# Reading a Binder Interface One Mutation at a Time

The target is the MarR family EPS-associated transcriptional regulator from Pseudomonadota.

Target sequence: MTKLKQLQEDTHFRVLALLEKNPDISQRDMAKALGVSLGGANYALRALVDRGMVKAQNFSKSERKLAYAYVLTPQGLAEKTKLTAYFLKRKMAEYEALKAEIDSLQHALHDQRQSALTFDNEH

Starting binder sequence: SIERKEELKKIMRAILEKIPSLFNEFFRRQEASPSGEVSPESQEILEEIAEDLEELKAVLAEYRRLL

Every structure and every binding outcome below is computed from predicted models; nothing was measured in the laboratory.

## 1. K9E

The first mutant changes one residue in the binder's helix 1. Lys9 sits at the edge of the interface, where it makes only slight contact with the target's Gln106. The mutation K9E swaps its positive charge for a negative one.

Predicted binding is unchanged, so the starting design remains the best design so far. In the model, Glu9 forms a salt bridge with the target's Arg113, as opposite charges can, while the binder's Leu67 loses its contact with the target's Leu105. The new salt bridge probably adds little at this outer position.

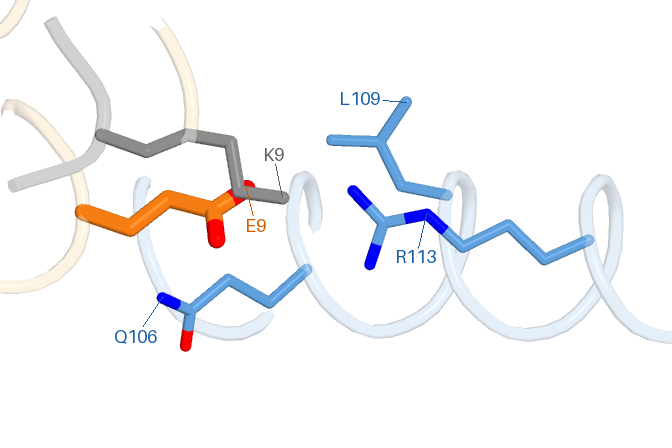
Close-up of K9E, with the old side chain in gray, the new one in orange, and the target's Gln106, Leu109 and Arg113 in blue. Throughout, dashed lines are the polar contacts of just the one model drawn; the text goes by what most predictions agree on, which may be fewer bonds.

## 2. K57A

Lys57 lies in the binder's helix 2. Its side chain forms a salt bridge with the target's Glu94 and also rests against the target's Leu98. K57A removes the charge and most of the side chain.

The mutant matches the best design so far in predicted affinity, and the mutation is not kept. Ala57 still touches Leu98, but the salt bridge to Glu94 is gone. Elsewhere, the binder's Glu47 loses its salt bridge with the target's Arg14, and the binder's Glu54 no longer sits close to Glu94, which carries the same charge. The contacts do not explain why these losses cost nothing; the salt bridge at 57 may simply contribute little.

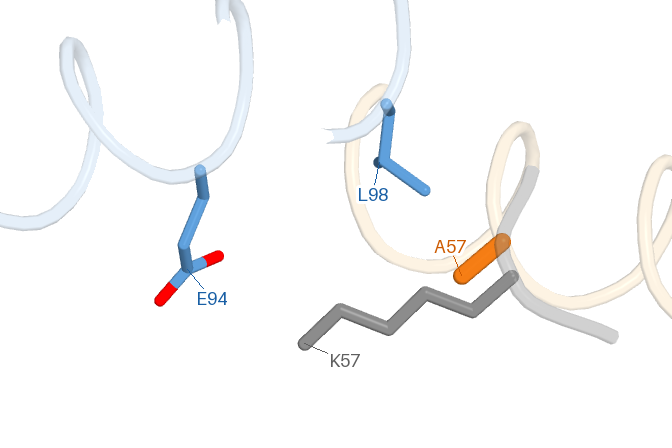
Close-up of K57A beside the target's Glu94 and Leu98.

## 3. L60Y

Leu60, also in helix 2, packs against the target's Glu101 and Ile102. L60Y puts a larger, aromatic side chain with a polar hydroxyl in its place.

Predicted binding is again unchanged, and Leu60 stays. Tyr60 keeps both original contacts and reaches two more target residues, Leu98 and Leu105. At the same time, the binder's Arg64 loses its packing against Glu101. The larger side chain offers more surface, but more contacts in a model do not guarantee a stronger predicted interaction.

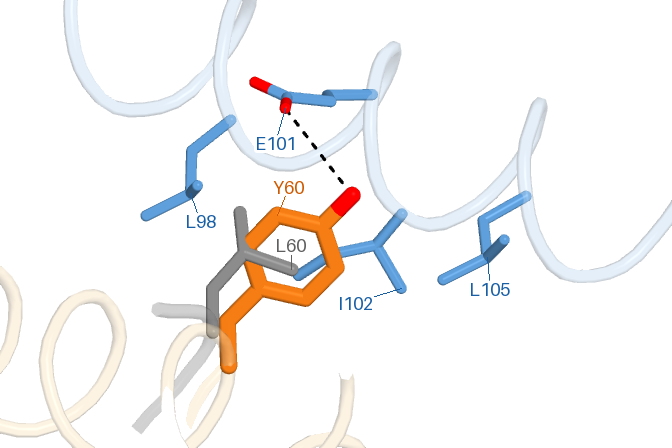
Close-up of L60Y among the target's Leu98, Glu101, Ile102 and Leu105.

## 4. V38Q

Val38 is in the loop that joins the binder's two helices. It makes light contact with the target's Lys80 and Thr84, both of which have polar groups that an apolar valine side chain cannot hydrogen-bond. V38Q introduces a polar side chain of greater length.

This mutant is a better predicted binder than the starting design and becomes the best design so far, so Gln38 is carried forward. Gln38 is modelled hydrogen-bonding to both Lys80 and Thr84, and the binder's Leu46 gains a contact with the target's Leu88. A plausible reason is that the polar side chain suits these polar neighbors better than valine does.

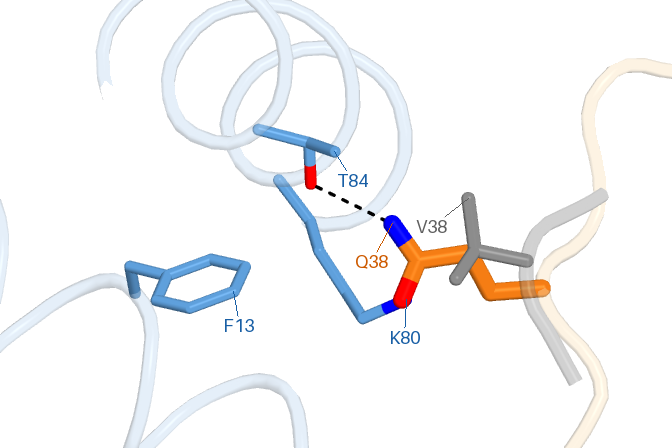
Close-up of V38Q near the target's Phe13, Lys80 and Thr84.

## 5. E47Y

Glu47 in helix 2 packs against the target's Arg14 and forms a salt bridge with it. E47Y, made in the design that carries Gln38, trades that negative charge for a bulky aromatic ring.

Predicted affinity falls, and Glu47 is retained. Tyr47 does touch Arg14 and adds contact with the target's Phe13, but it gives up the salt bridge. The binder's Gln43 also loses its contact with Phe13, and its Arg64 loses one with the target's Leu105. One possible reason is the size of tyrosine, which may crowd its neighbors along this stretch.

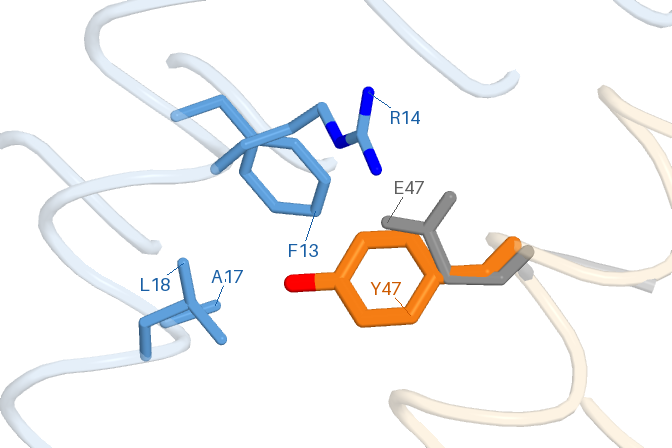
Close-up of E47Y near the target's Phe13, Arg14, Ala17 and Leu18.

## 6. K9E, now alongside Gln38

The charge swap from the first mutant returns, this time in the design with Gln38. Lys9 still makes only slight contact with the target's Gln106.

Predicted binding does not change, and Lys9 stays. Here Glu9 also makes only slight contact with Gln106, and the salt bridge to Arg113 seen in the earlier model does not appear. The position looks peripheral: the outcome is the same whether or not that salt bridge is modelled.

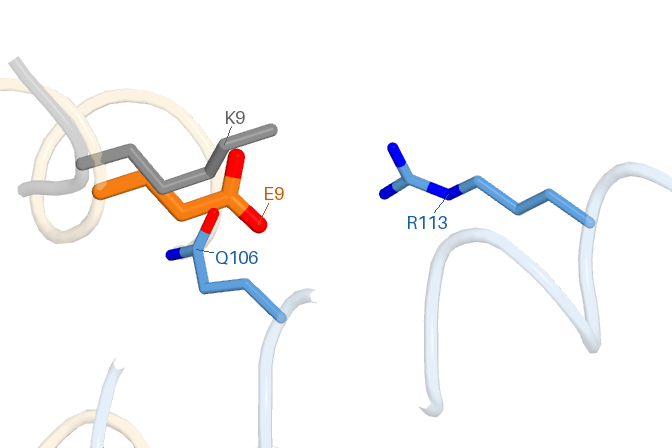
Close-up of K9E in the Gln38 design, with the target's Gln106 and Arg113.

## 7. L16I/E47I/L53R

Three mutations arrive together. Leu16, in helix 1, packs against the target's Tyr95, Lys99 and Ile102, and its backbone hydrogen-bonds to Tyr95. Glu47 holds its salt bridge with the target's Arg14. Leu53, in helix 2, lies against the target's Lys91, Glu94 and Tyr95. The mutant places isoleucine at 16 and 47, and arginine at 53.

The modelled interaction becomes much weaker, and none of the three is kept. The prediction no longer places any of the new side chains reliably against the target, so there are no new contacts to interpret. L53R brings a positive charge near Lys91, which could be unfavorable, but the three changes cannot be separated.

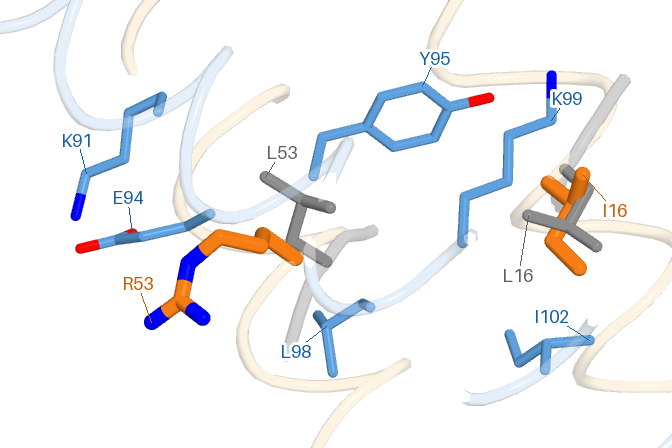
Close-up of L53R and L16I, with the target's Lys91, Glu94, Tyr95, Leu98, Lys99 and Ile102.

## 8. I19L/E47K/L56K

This triple mutant also starts from the design with Gln38. Ile19, in helix 1, packs against the target's Tyr95. Glu47 pairs with the target's Arg14. Leu56, in helix 2, rests on the target's Leu98 and Ile102, two apolar residues. The mutations put leucine at 19 and lysine at both 47 and 56.

It is a much poorer predicted binder, and the best design so far stands. Leu19 still meets Tyr95, and Lys56 still touches Leu98 and Ile102, but Lys47 has no stable partner on the target. Gln43, Leu60 and Tyr63 of the binder lose contacts with the target's Phe13, Ile102 and Leu109 respectively, while Phe23 gains Tyr95 and Ile49 gains Lys91. Both lysines are suspects, one placing positive charge near Arg14 and the other among apolar side chains, but the trial does not show which matters.

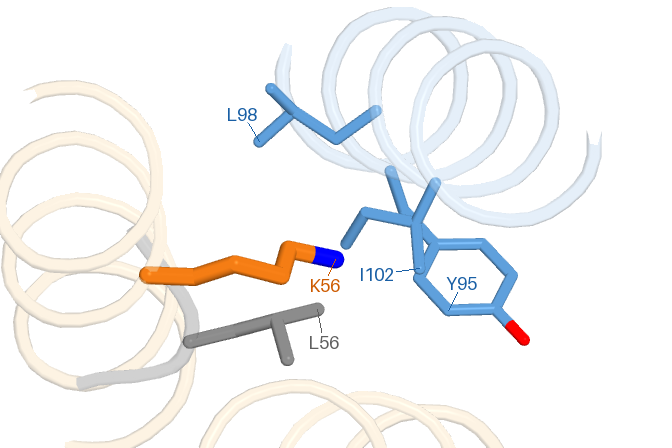
Close-up of L56K beside the target's Tyr95, Leu98 and Ile102.

## 9. P20K

Pro20, in helix 1, packs against the aromatic ring of the target's Tyr95. P20K replaces this compact, apolar residue with a long, charged one.

Predicted binding is unchanged, and Pro20 remains. Lys20 keeps only a slight contact with Tyr95, and the backbone hydrogen bond from the binder's Leu16 to Tyr95 disappears. Leu46 and Arg64 also lose contacts, with the target's Leu88 and Glu101. On the other side, the binder's Phe23 gains contact with Tyr95, and its Glu6 forms a salt bridge with the target's Arg113, although Lys9 now sits near that same positive charge. These gains may offset the losses.

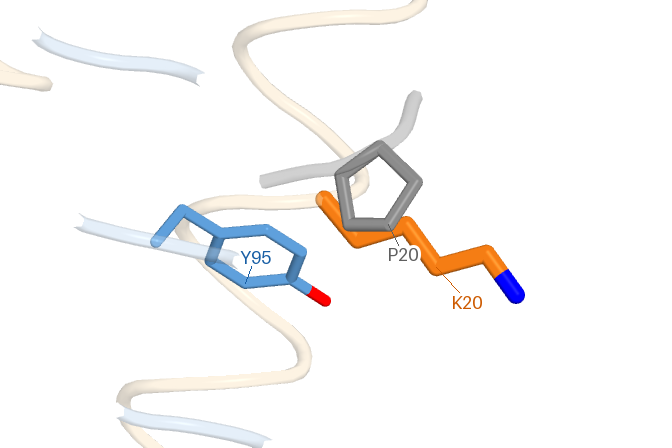
Close-up of P20K beside the target's Tyr95.

## 10. F27V/L53W/Y63M

Another triple mutant in the Gln38 design changes three contact residues. Phe27, in helix 1, packs against the target's Leu88. Leu53 lies against the target's Lys91, Glu94 and Tyr95. Tyr63, near the end of helix 2, touches the target's Leu105 and Leu109. They become valine, tryptophan and methionine.

Predicted affinity falls sharply, and all three original residues are retained. None of the new side chains has a dependable position in the model, so the contacts offer no explanation. Tryptophan is much larger than leucine and may not fit at 53, but this combination cannot test that idea alone.

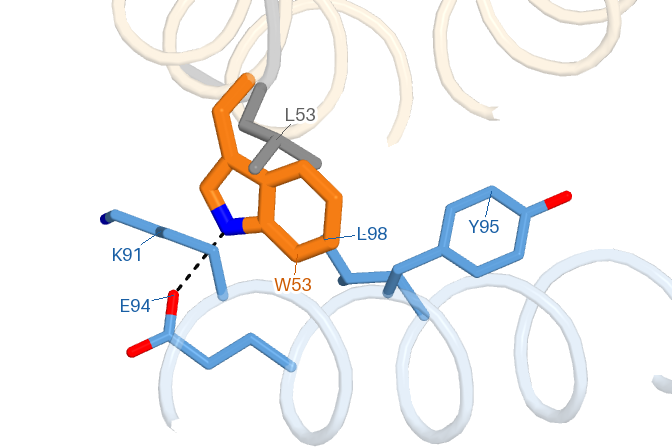
Close-up of L53W near the target's Lys91, Glu94, Tyr95 and Leu98.

## 11. K57G

Position 57 is tested again, now with glycine in the Gln38 design. Lys57 still forms its salt bridge with the target's Glu94 and packs against Leu98. K57G removes the side chain altogether.

The prediction shows no change in binding, and Lys57 stays. Gly57 has only slight contact with Leu98, and the salt bridge is lost. The binder's Glu54 is also no longer modelled close to the like-charged Glu94. Together with K57A, this suggests that the lysine side chain is not essential to the predicted interaction.

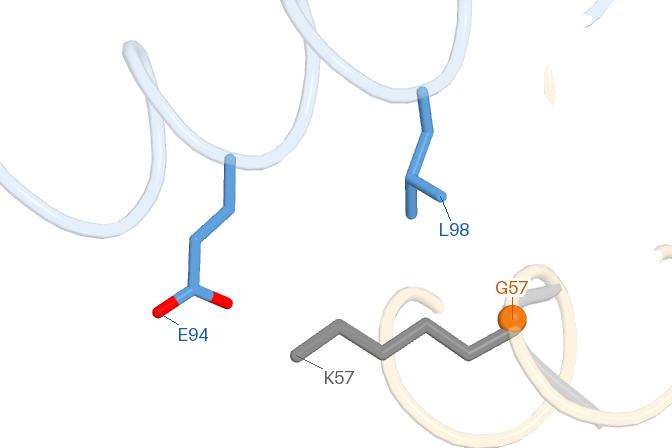
Close-up of K57G beside the target's Glu94 and Leu98.

## 12. N24D/Q43S/E47L

Three mutations are combined in the Gln38 design. Asn24, in helix 1, has no stable contact with the target. Gln43, in helix 2, packs against the target's Phe13 and Ala17. Glu47 keeps its salt bridge with the target's Arg14. They become aspartate, serine and leucine.

The modelled interaction gets stronger, and this mutant is the new best design so far; all three mutations are carried forward with Gln38. Asp24 still touches nothing on the target. Ser43 hydrogen-bonds to the target's Lys80, and Leu47 packs against Phe13 and Arg14. Nearby, the binder's Gln38 now packs against Thr84, Pro40 meets the target's Glu20, and Phe23 gains Tyr95. An apolar leucine suits the neighboring Phe13, which may help offset the lost salt bridge, but the improvement belongs to the combination.

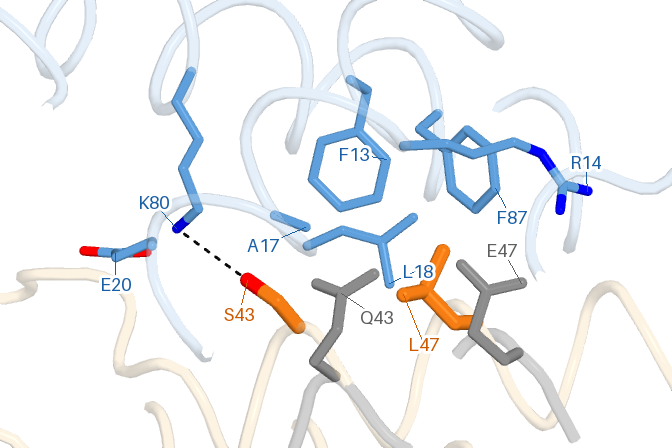
Close-up of Q43S and E47L among the target's Phe13, Arg14, Ala17, Leu18, Glu20, Lys80 and Phe87.

## 13. Q38V

This mutation restores the original valine at 38 while keeping Asp24, Ser43 and Leu47. In the best design so far, Gln38 packs against the target's Thr84.

Predicted binding is unchanged, and Gln38 stays. Val38 also packs against Thr84, and its backbone hydrogen-bonds to Lys80. The preference for glutamine seen earlier does not reappear here, perhaps because valine now keeps comparable contacts. The value of a side chain can depend on the residues around it.

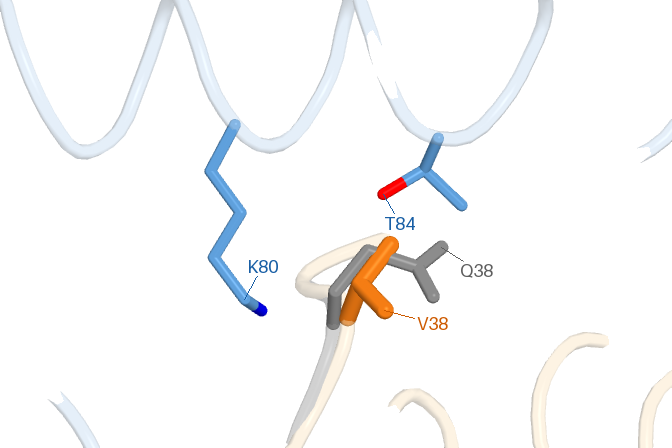
Close-up of Q38V near the target's Lys80 and Thr84.

## 14. P20K, now alongside Leu47

P20K is repeated in the newer design, where Pro20 again packs against the target's Tyr95.

It makes no difference to predicted affinity, and proline is kept. Lys20 has only slight contact with Tyr95. The Leu16 backbone hydrogen bond to Tyr95 is lost, and the binder's Tyr63 and Leu67 both lose contact with the target's Leu109. The contacts alone would suggest a penalty, yet none is predicted in either background, so the proline's packing is probably not critical.

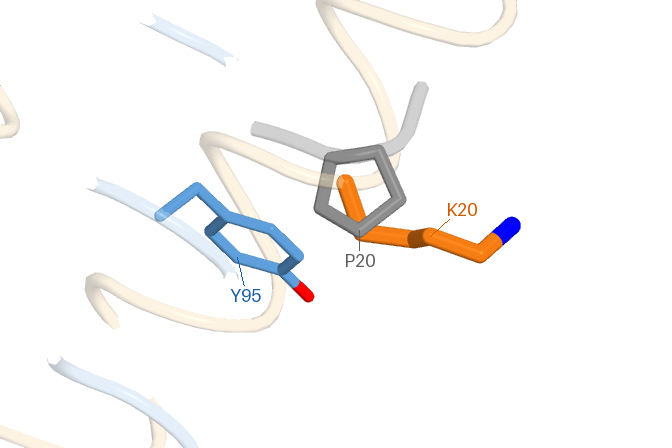
Close-up of P20K in the Leu47 design, beside the target's Tyr95.

## 15. L46R

Leu46, in helix 2, sits against two aromatic residues of the target, Phe13 and Phe87. L46R replaces an apolar side chain with a longer, positively charged one, and it is the only change in this mutant.

The mutant is a far poorer predicted binder, and Leu46 is retained. Arg46 still packs against both phenylalanines, so the count of neighbors hides the problem. Three other binder contacts vanish: Phe23 with Tyr95, Gln38 with Thr84, and Pro40 with Glu20. Ile49 gains one with Lys91. The likely reason is that a charged group is poorly suited to such apolar surroundings.

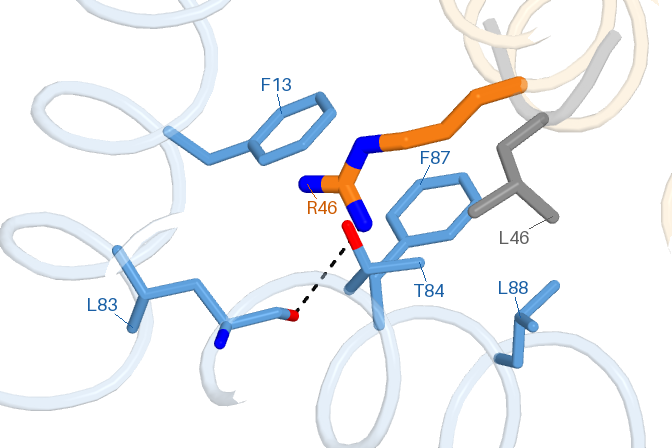
Close-up of L46R near the target's Phe13, Leu83, Thr84, Phe87 and Leu88.

## 16. F27H/R64M/L67F

Three contact residues change together. Phe27 packs against the target's Leu88. Arg64 forms a salt bridge with the target's Glu101 and also touches Leu105. Leu67, at the end of the chain, rests against the target's Leu105 and Leu109. The mutations introduce histidine, methionine and phenylalanine.

Predicted binding holds steady, and none is carried forward. His27 has only slight contact with Leu88. Met64 keeps Leu105 but loses the salt bridge, while Phe67 retains both leucine contacts. Apolar Met64 and Phe67 suit the leucines nearby, which may help the combination hold; the separate effects remain unknown.

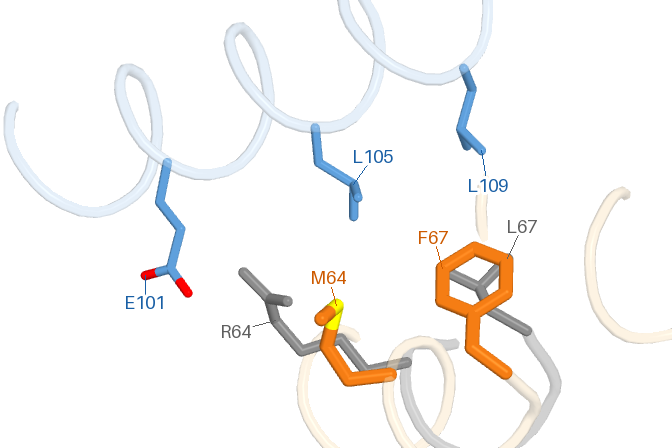
Close-up of L67F and R64M beside the target's Glu101, Leu105 and Leu109.

## 17. K9Q

Position 9 is changed once more, in the design with Leu47. Lys9 still has slight contact with the target's Gln106, and K9Q replaces it with an uncharged, polar side chain.

Predicted binding is unchanged, and Lys9 stays. Gln9 lightly touches Gln106 and Leu109. The binder's Glu6 gains a salt bridge with Arg113, but Tyr63 loses Leu109, and Leu67 loses both Leu105 and Leu109. As with glutamate, the outcome fits a tolerant, peripheral position.

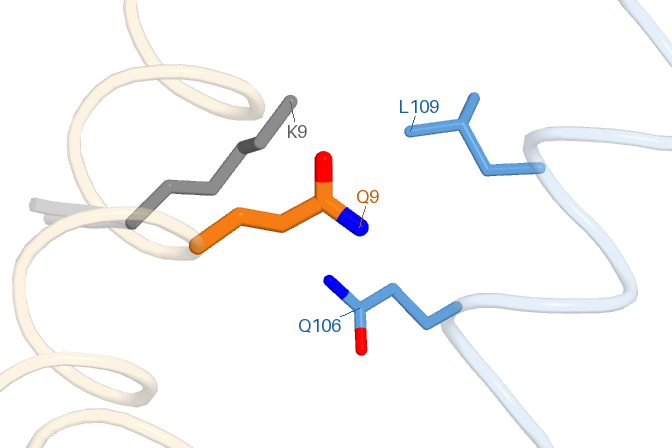
Close-up of K9Q near the target's Gln106 and Leu109.

## The final design

The overall best is the mutant from section 12. It differs from the starting design by V38Q/N24D/Q43S/E47L and is a better predicted binder than that start.

Final binder sequence: SIERKEELKKIMRAILEKIPSLFDEFFRRQEASPSGEQSPESSEILLEIAEDLEELKAVLAEYRRLL

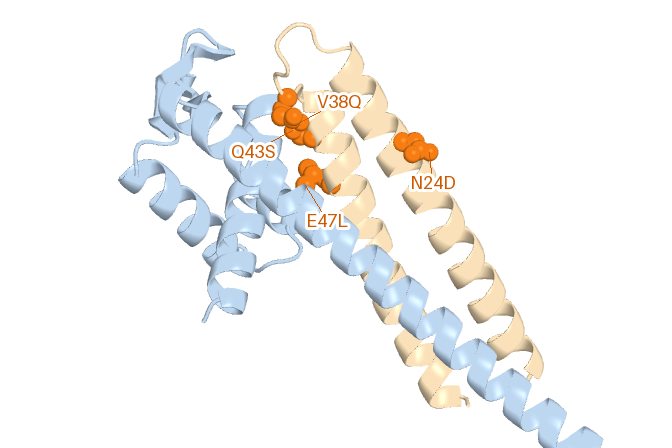
The whole final complex, with the target in pale blue, the binder in pale orange, and the side chains that differ from the start as orange spheres.

## What this target wants from a binder

The predictions favor two helices that present apolar side chains to the target's helical surface. The clearest lesson is at binder position 46, next to Phe13 and Phe87: keep it apolar, since arginine alone causes a large predicted loss. At 47, leucine belongs to the improved combination, whereas tyrosine alone is unfavorable. An apolar residue of moderate size is therefore a reasonable choice there, though leucine was never tested by itself.

Leu16, Leu53 and Leu56 line the region around Tyr95, Leu98 and Ile102. Keeping them apolar is prudent, because changes there appear in combinations with large predicted losses, but no single substitution is proven responsible. At 60, both leucine and tyrosine are acceptable in the predictions.

Near Lys80 and Thr84, small or polar side chains can work. Ser43 is part of the better combination, and Gln38 helps in the original background but matches valine in the later one. Positions 9, 20 and 57 tolerate the changes tried, so their salt bridges or packing appear to be of secondary value.

The predictions advise against putting charge into the apolar patch around Phe13 and Phe87, or judging a mutation by its number of contacts alone.